Q: The target is a lysozyme inhibitor LprI family protein from Reyranella sp., with this sequence: MINSKRTTSLRAALAAAISGLLATASLAADPPDKGCSQVQDYKEMVECHRLDAETTNAKVGEAYELLMKRLGASSAAEKLGQSQKAWLEYRSSYCAFMASANEGGSIVPTIHASCYARIARSRLHELEYQVDCKEGYLGCFRQR

The starting minibinder is: MPPSKEELEEVERELREIYEEMMKEIKEKGGLSPEEVRKVMNRWANKIAEEVMNEEGLNLDQSLAVAAYVRSFFRKLME

The predicted pose of the binder on its target:
Amino acid sequence: MINSKRTTSLRAALAAAISGLLATASLAADPPDKGCSQVQDYKEMVECHRLDAETTNAKVGEAYELLMKRLGASSAAEKLGQSQKAWLEYRSSYCAFMASANEGGSIVPTIHASCYARIARSRLHELEYQVDCKEGYLGCFRQR
Amino acid sequence: MPPSKEELEEVERELREIYEEMMKEIKEKGGLSPEEVRKVMNRWANKIAEEVMNEEGLNLDQSLAVAAYVRSFFRKLME
Repeated sequence: MINSKRTTSLRAALAAAISGLLATASLAADPPDKGCSQVQDYKEMVECHRLDAETTNAKVGEAYELLMKRLGASSAAEKLGQSQKAWLEYRSSYCAFMASANEGGSIVPTIHASCYARIARSRLHELEYQVDCKEGYLGCFRQR
Repeated sequence: MPPSKEELEEVERELREIYEEMMKEIKEKGGLSPEEVRKVMNRWANKIAEEVMNEEGLNLDQSLAVAAYVRSFFRKLME
């Protein structure tokens, strides 16, 4: 950096300006991230999102496989399989859409990973209702 | 909190300087399609966001907000 003092001033001023805009939007829509928001290094943030995507999507796969085993060869299992196939296609195409807004930028794989993790968490919530099915619950299949 | 007038003026001054460097690259390459120009703009905006993140400790969403702000500023200058 030829002039690190000027670059530091821009970074501080830009962060202050964006924090104001982000805080305004955040009053409407800033849920806390799942630990990757605490990282202060770019490479560590990238790796955090990559691992989060791997971990969350693995948990979806585990919950799905457990439910398929519970359901056996049944029409319910066929319907769950169809929903999982649709979910995988939705995840792939929607996250490609989200990442394309920054096409050309180095952040694209990280946006993609963050998207994969967010969508996996939503799906995992759905599947966990099924996994944790208790007597008296509606719309789920108990473990026997 | 909204930024002060002085903070905005400083941001705009520095972003105009960076914009001129980006436009120099675009002109030197020549013949870029609108999509190719957009990719160059994304690269410059992401580079700024990475620098801000490394100094200020932003998360991904905050870093994307920085990049979006920069791109919006550059687009207005291109009009």

A: All structures and changes in binding discussed here are computed predictions, with nothing measured in a lab.

Q: What does changing the binder's aspartate 61 to glutamate, in helix 3, do?

A: It is predicted to weaken binding, so the starting design remains the parent, the design each new variant is built from and compared with. The edit keeps the charge and lengthens the side chain, but neither version has a reliable placement on the target, so contacts cannot explain the loss.

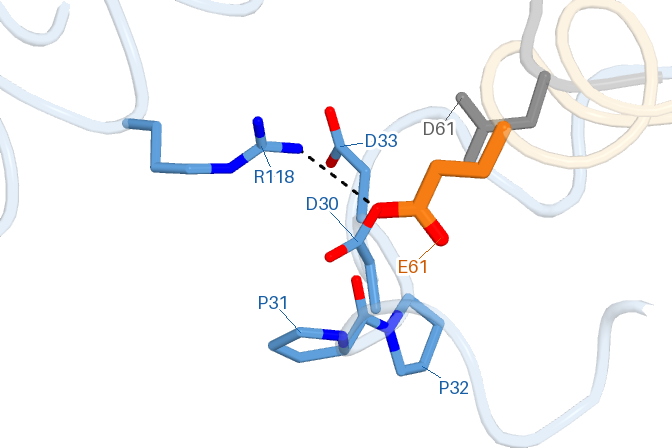
Aspartate 61 to glutamate, with the old side chain gray, the new one orange, and target Asp30, Pro31, Pro32, Asp33 and Arg118 blue. In every panel, a dashed line is a polar contact in that particular model; a bond that most other predictions lack is treated as absent in the text.

Q: How about leucine 64 to glutamate, in the same helix?

A: Predicted affinity falls. A hydrophobic side chain becomes a charged one, which would be costly to bury. That is only a possible reason, since the docking is uncertain before and after.

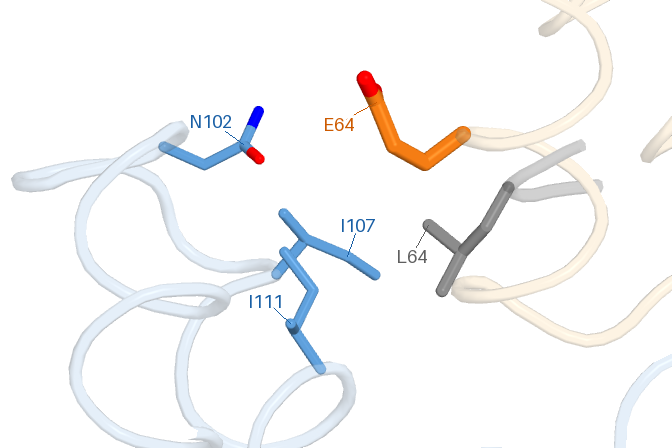
Leucine 64 to glutamate, with target Asn102, Ile107 and Ile111.

Q: And asparagine 54 to histidine, in helix 2?

A: This variant is expected to be a weaker binder. A small amide gives way to a bulkier ring, but there are no trustworthy contacts to show why that matters.

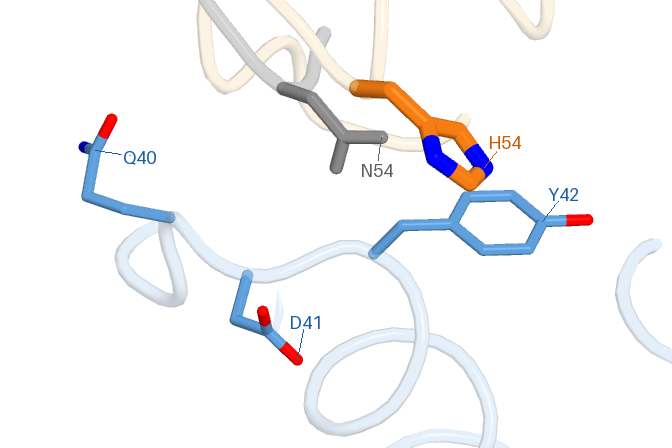
Asparagine 54 to histidine, with target Gln40, Asp41 and Tyr42.

Q: What about asparagine 46 to aspartate, also in helix 2?

A: The edit is predicted to be tolerated, with binding about unchanged. Unlike the parent, the variant does settle into a defined position, where Asp46 lies against target Gly105 and Ile107 and hydrogen bonds to the backbone of Ser106 and Ile107. A short carboxylate suits backbone NH groups, but it brings no clear gain and is not kept.

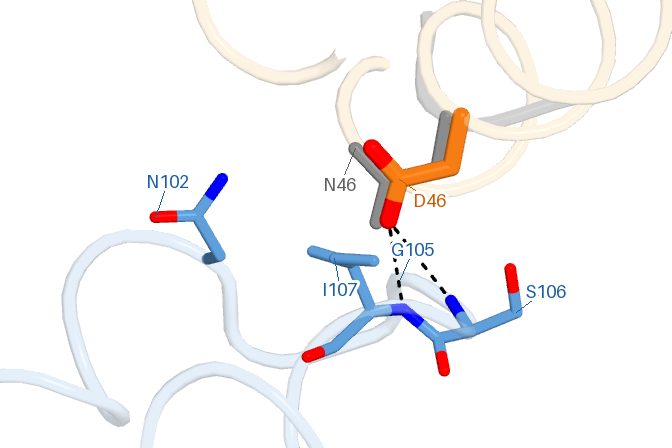
Asparagine 46 to aspartate, with target Asn102, Gly105, Ser106 and Ile107.

Q: Back in helix 3, what happens with leucine 64 to aspartate?

A: It is predicted to be damaging. No dependable contacts are available, but both acidic replacements do worse than leucine, which suggests that this position prefers a nonpolar side chain.

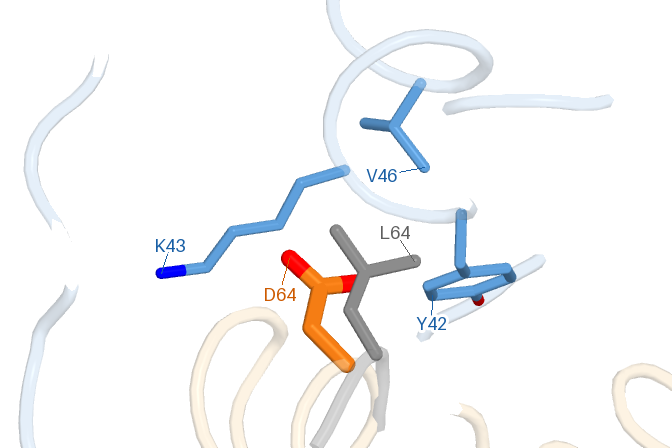
Leucine 64 to aspartate, with the old binder laid onto the new pose beside target Tyr42, Lys43 and Val46.

Q: And glutamate 14 to aspartate, in helix 1?

A: Predicted affinity stays about level, and the parent is retained. The side chain shortens while keeping its charge, and the binder's placement remains unresolved.

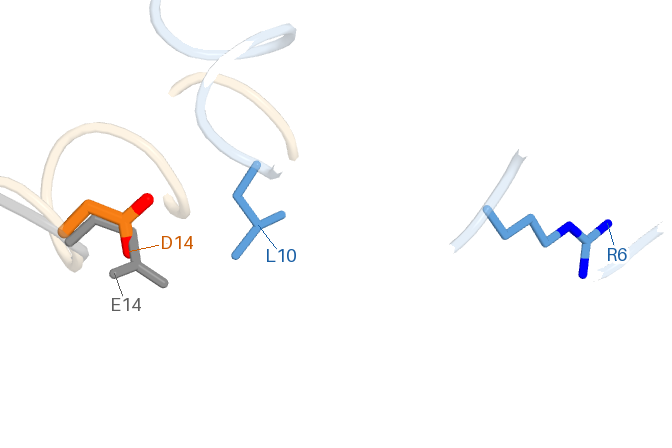
Glutamate 14 to aspartate, with target Arg6 and Leu10.

Q: How does asparagine 54 to aspartate fare?

A: It is predicted to weaken binding. Aspartate nearly matches asparagine in shape but adds a negative charge to helix 2. Histidine also loses here, so charge alone is an unlikely explanation, and the uncertain docking offers no other.

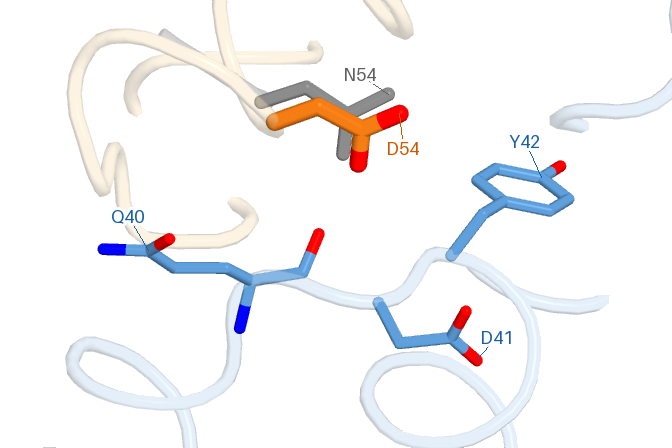
Asparagine 54 to aspartate, with target Gln40, Asp41 and Tyr42.

Q: What if glutamate 14 to methionine, leucine 60 to tryptophan and leucine 64 to phenylalanine come together?

A: Predicted affinity falls. Helix 1 loses a charge and helix 3 gains two large aromatic rings, yet the binder still finds no convincing position. The loss cannot be assigned to any one edit.

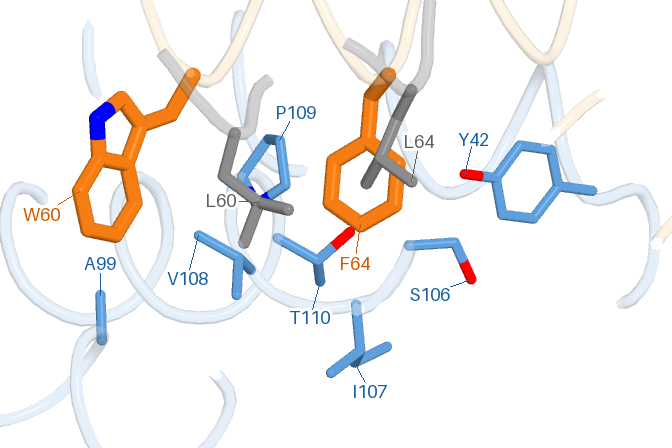
Leucine 60 to tryptophan and leucine 64 to phenylalanine, with the old binder laid onto the new pose near target residues including Tyr42, Ile107 and Thr110.

Q: What about asparagine 59 to threonine, leucine 60 to phenylalanine and serine 63 to phenylalanine?

A: The combination is predicted to be advantageous, and it becomes the parent. The previously unsettled binder now has a defined placement. On helix 3, Phe60 nestles among target Met45, His49, Ile107, Thr110, Ile111 and Ser114, while Phe63 rests against target Tyr42 and Ile107. Thr59, in the preceding loop, only grazes target Ser37, Val39 and Gln40.

The two rings plausibly anchor the binder by covering a largely nonpolar patch formed by target helices, although no variant separates the three edits.

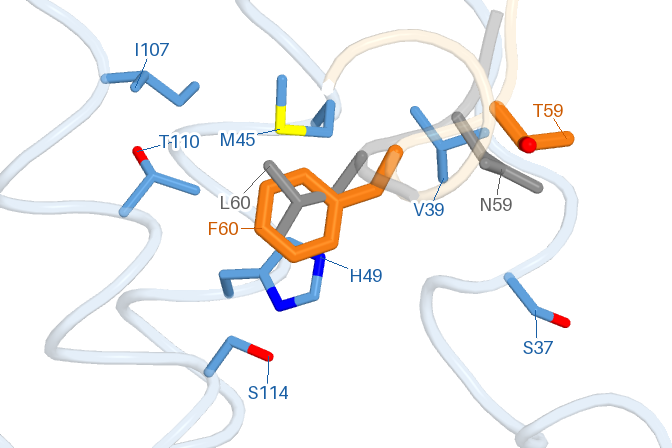
Leucine 60 to phenylalanine and asparagine 59 to threonine, with target Ser37, Val39, Met45, His49, Ile107, Thr110 and Ser114.

Q: From that parent, what does phenylalanine 60 to proline do?

A: Predicted affinity falls sharply. The ring that sat among target Met45, His49 and their neighbours is gone, and the binder no longer docks reliably. Proline covers much less surface and lacks a backbone NH, so lost packing and an altered helix could both contribute.

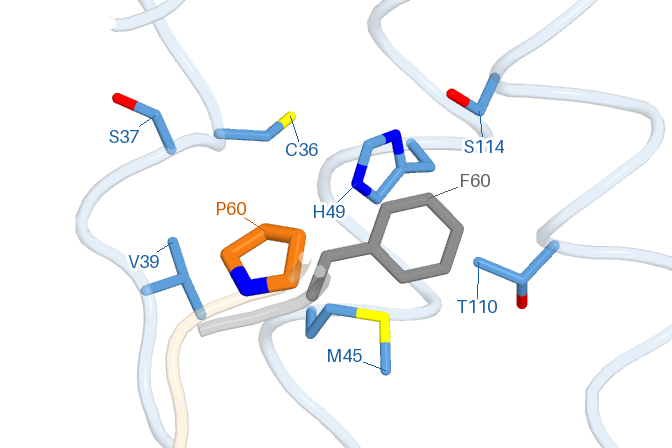
Phenylalanine 60 to proline, laid onto the parent's pose near target residues including Met45, His49, Thr110 and Ser114.

Q: And asparagine 46 to serine, glutamate 50 to glutamine and phenylalanine 63 to leucine?

A: Together they are predicted to be tolerated, with no clear change, and are not carried forward. Ser46 keeps asparagine's hydrogen bonds to target Ser106 and Ile107 and its contact with Gly105, though it loses the packing against Ile107. Gln50 lies against target Tyr42 as glutamate does, and Leu63 reaches the same Tyr42 and Ile107 as the ring. The backbone of binder Gly57 also gains a hydrogen bond to target Gln40. Each replacement seems to preserve most of the original's role.

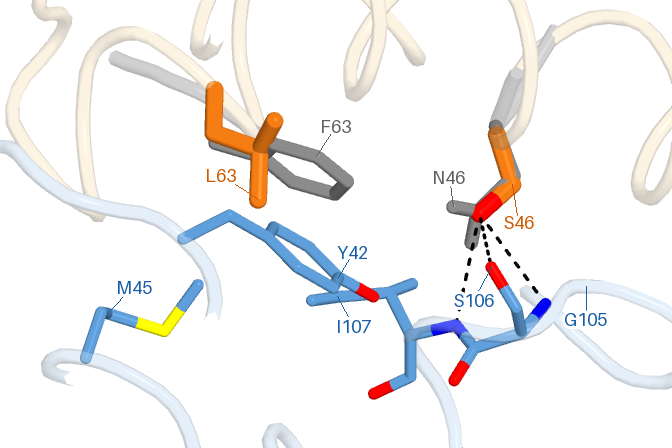
Asparagine 46 to serine and phenylalanine 63 to leucine, with target Tyr42, Met45, Gly105, Ser106 and Ile107.

Q: What comes of glutamate 55 to arginine, valine 66 to isoleucine and tyrosine 69 to histidine?

A: This variant is expected to be a much weaker binder. In the parent, Glu55 on helix 2 forms a salt bridge with target Arg11. On helix 3, Val66 touches target Ile18, and Tyr69 touches target Leu14 and Ile18. The variant has no dependable placement. Arginine may repel Arg11, and the other edits may disturb the nonpolar fit, but their shares are unknown.

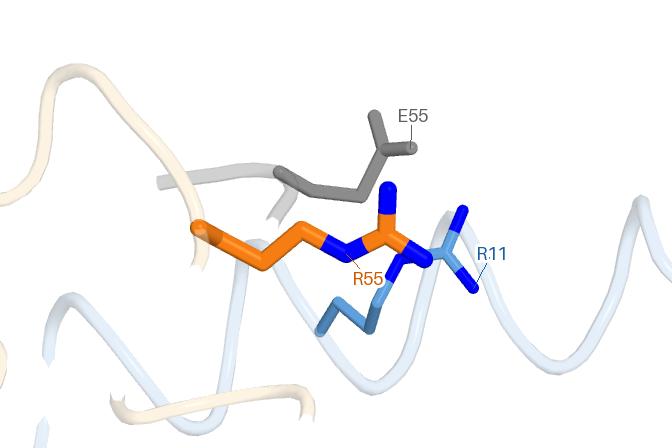
Glutamate 55 to arginine, laid onto the parent's pose beside target Arg11.

Q: What about asparagine 46 to leucine alone?

A: It is predicted to be damaging, and the docking becomes uncertain. Leucine is similar in size, but its side chain cannot make asparagine's hydrogen bonds to target Ser106 and Ile107. Aspartate and serine both make such bonds in tolerated variants, so a small polar group appears to be what counts.

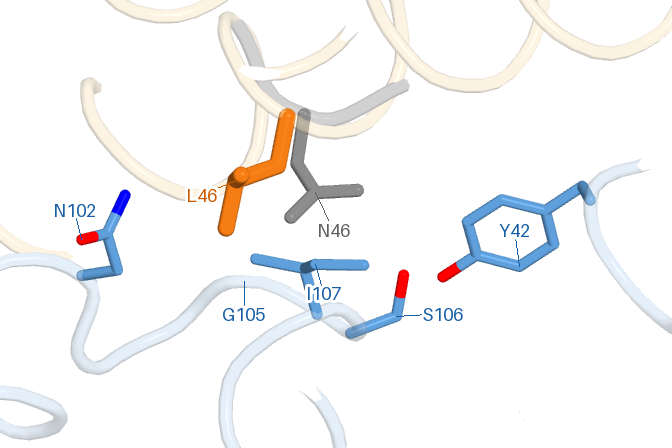
Asparagine 46 to leucine, laid onto the parent's pose with target Tyr42, Asn102, Gly105, Ser106 and Ile107.

Q: And glutamine 62 to valine, in helix 3?

A: The edit is predicted to weaken binding greatly. Gln62 leans on target Leu22 in the parent, whereas the variant cannot be placed with confidence. Valine is shorter and branches next to the backbone, which helices disfavor, so it may cost both reach and helix stability.

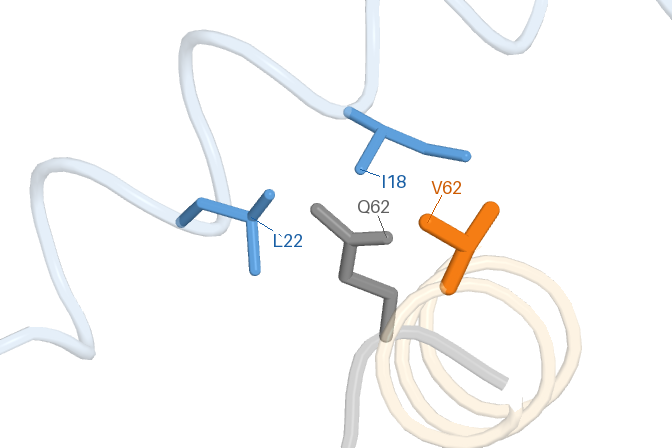
Glutamine 62 to valine, with target Ile18 and Leu22.

Q: How does helix 2 take asparagine 46 to phenylalanine, glutamate 50 to phenylalanine and glutamate 56 to methionine?

A: Predicted affinity falls a long way, and the defined binding position disappears. In the parent, Asn46 hydrogen bonds to the target backbone, Glu50 meets target Tyr42, and Glu56 meets target Ala12 and Ala15. The rings may crowd the interface, and losing the polar group at 46 fits the leucine result, but none of these edits is isolated.

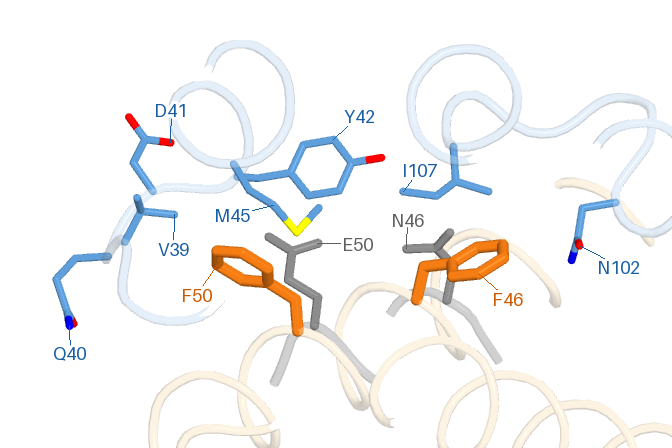
Glutamate 50 to phenylalanine and asparagine 46 to phenylalanine, near target residues including Tyr42, Met45, Asn102 and Ile107.

Q: What does glycine 57 to phenylalanine do, in the loop between helices 2 and 3?

A: It is predicted to be severely damaging. Gly57 only brushes target Gln40, so that contact hardly explains why the variant loses its placement. The turn may need backbone angles that glycine adopts easily, or there may be no room for a ring.

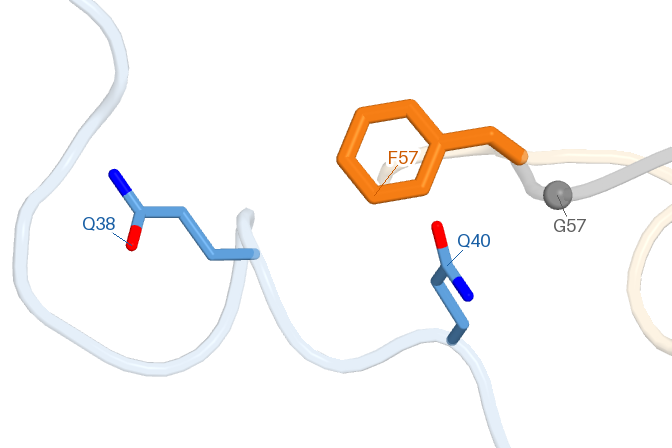
Glycine 57 to phenylalanine, with target Gln38 and Gln40.

Q: And isoleucine 48 to valine, in helix 2?

A: Predicted affinity rises, making this variant the parent. Ile48 makes glancing contact with target Leu10 and Leu14, and the smaller valine skims only Leu14. Elsewhere, binder Glu17 loses a salt bridge with target Arg6. These contacts do not explain the gain, though trimming a methyl group might let the helices settle differently.

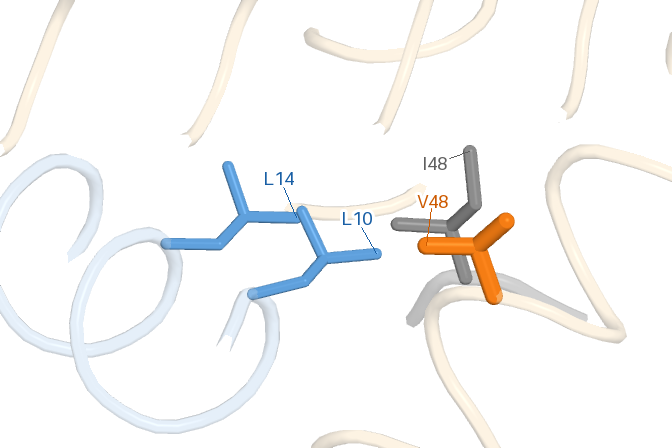
Isoleucine 48 to valine, with target Leu10 and Leu14.

Q: What about lysine 24 to glutamate, in helix 1?

A: It is predicted to strengthen binding and is carried forward. Neither side chain has a lasting contact with the target, while binder Gln62 and Tyr69 lose their packing against target Leu22 and Leu14, respectively. The charge reversal may act through the binder's own fold or overall charge, but the contacts give no reason.

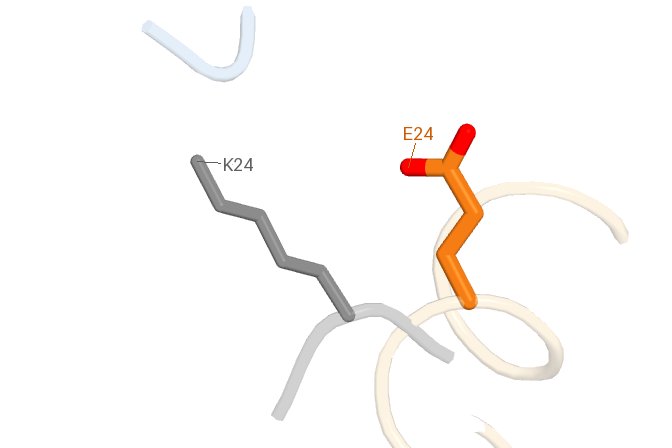
Lysine 24 to glutamate, with no target residue close enough to be drawn.

Q: And glutamate 10 to tryptophan, leucine 58 to glutamine and phenylalanine 60 to glutamine?

A: That variant is expected to be a far weaker binder, so the parent stands. Before the edits, Glu10 on helix 1 rests on target Leu10, the loop residue Leu58 lightly touches target Ser19, Val39 and Gln40, and Phe60 covers the patch around target Met45 and Ile111. Afterwards, no reliable docking remains. Losing the ring is a plausible cause, consistent with the proline variant, but the other edits may contribute.

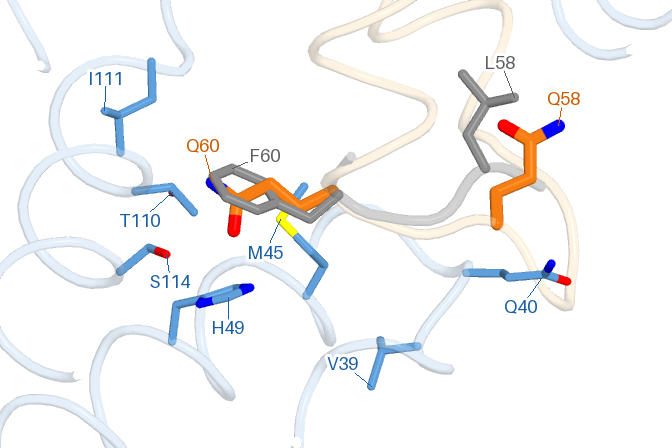
Phenylalanine 60 to glutamine and leucine 58 to glutamine, laid onto the parent's pose near target residues including Val39, Gln40, Met45, His49 and Ile111.

Q: Which design comes out best overall?

A: The one combining lysine 24 to glutamate, isoleucine 48 to valine, asparagine 59 to threonine, leucine 60 to phenylalanine and serine 63 to phenylalanine. It is expected to be a much stronger binder than the start, and its interface is modelled with confidence. Its sequence is: MPPSKEELEEVERELREIYEEMMEEIKEKGGLSPEEVRKVMNRWANKVAEEVMNEEGLTFDQFLAVAAYVRSFFRKLME

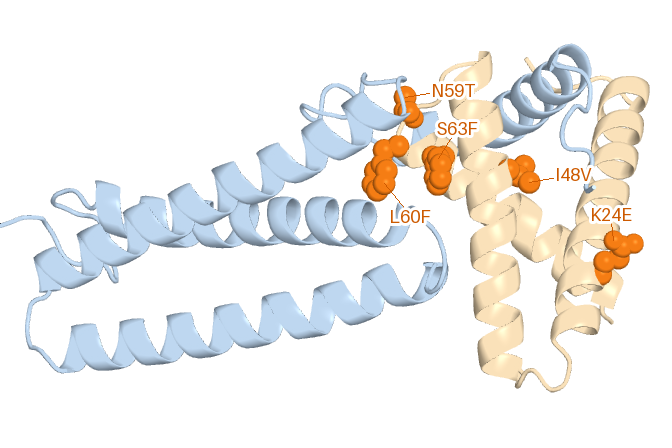
The whole final complex, with the target pale blue, the binder pale orange and the side chains that differ from the start as orange spheres.

Q: So what does this target want from a binder?

A: The predictions favor a hydrophobic face on helix 3: phenylalanine at 60 against target Met45, His49, Ile107 and Ile111, phenylalanine or perhaps leucine at 63 against target Tyr42 and Ile107, and leucine at 64 beside both isoleucines. At binder position 46, they favor a small polar side chain that hydrogen bonds to the target backbone at Ser106 and Ile107.

Around that centre, the modelled complex matches charges, pairing binder Glu14 and Glu51 with target Arg6 and Arg11, and binder Arg38 and Lys39 with target Glu103. Binder Val11, Leu15, Val52, Val66 and Tyr69 cover the target helix bearing Leu14 and Ile18. These roles rest mostly on the structure rather than on single edits.

The predictions also favor keeping glycine at 57 and glutamine at 62, with valine at 48 and glutamate at 24, despite little direct contact. They argue against acids at 64, proline at 60, hydrophobic residues at 46, histidine or aspartate at 54 and, less certainly, glutamine at 60 or a positive charge facing target Arg11.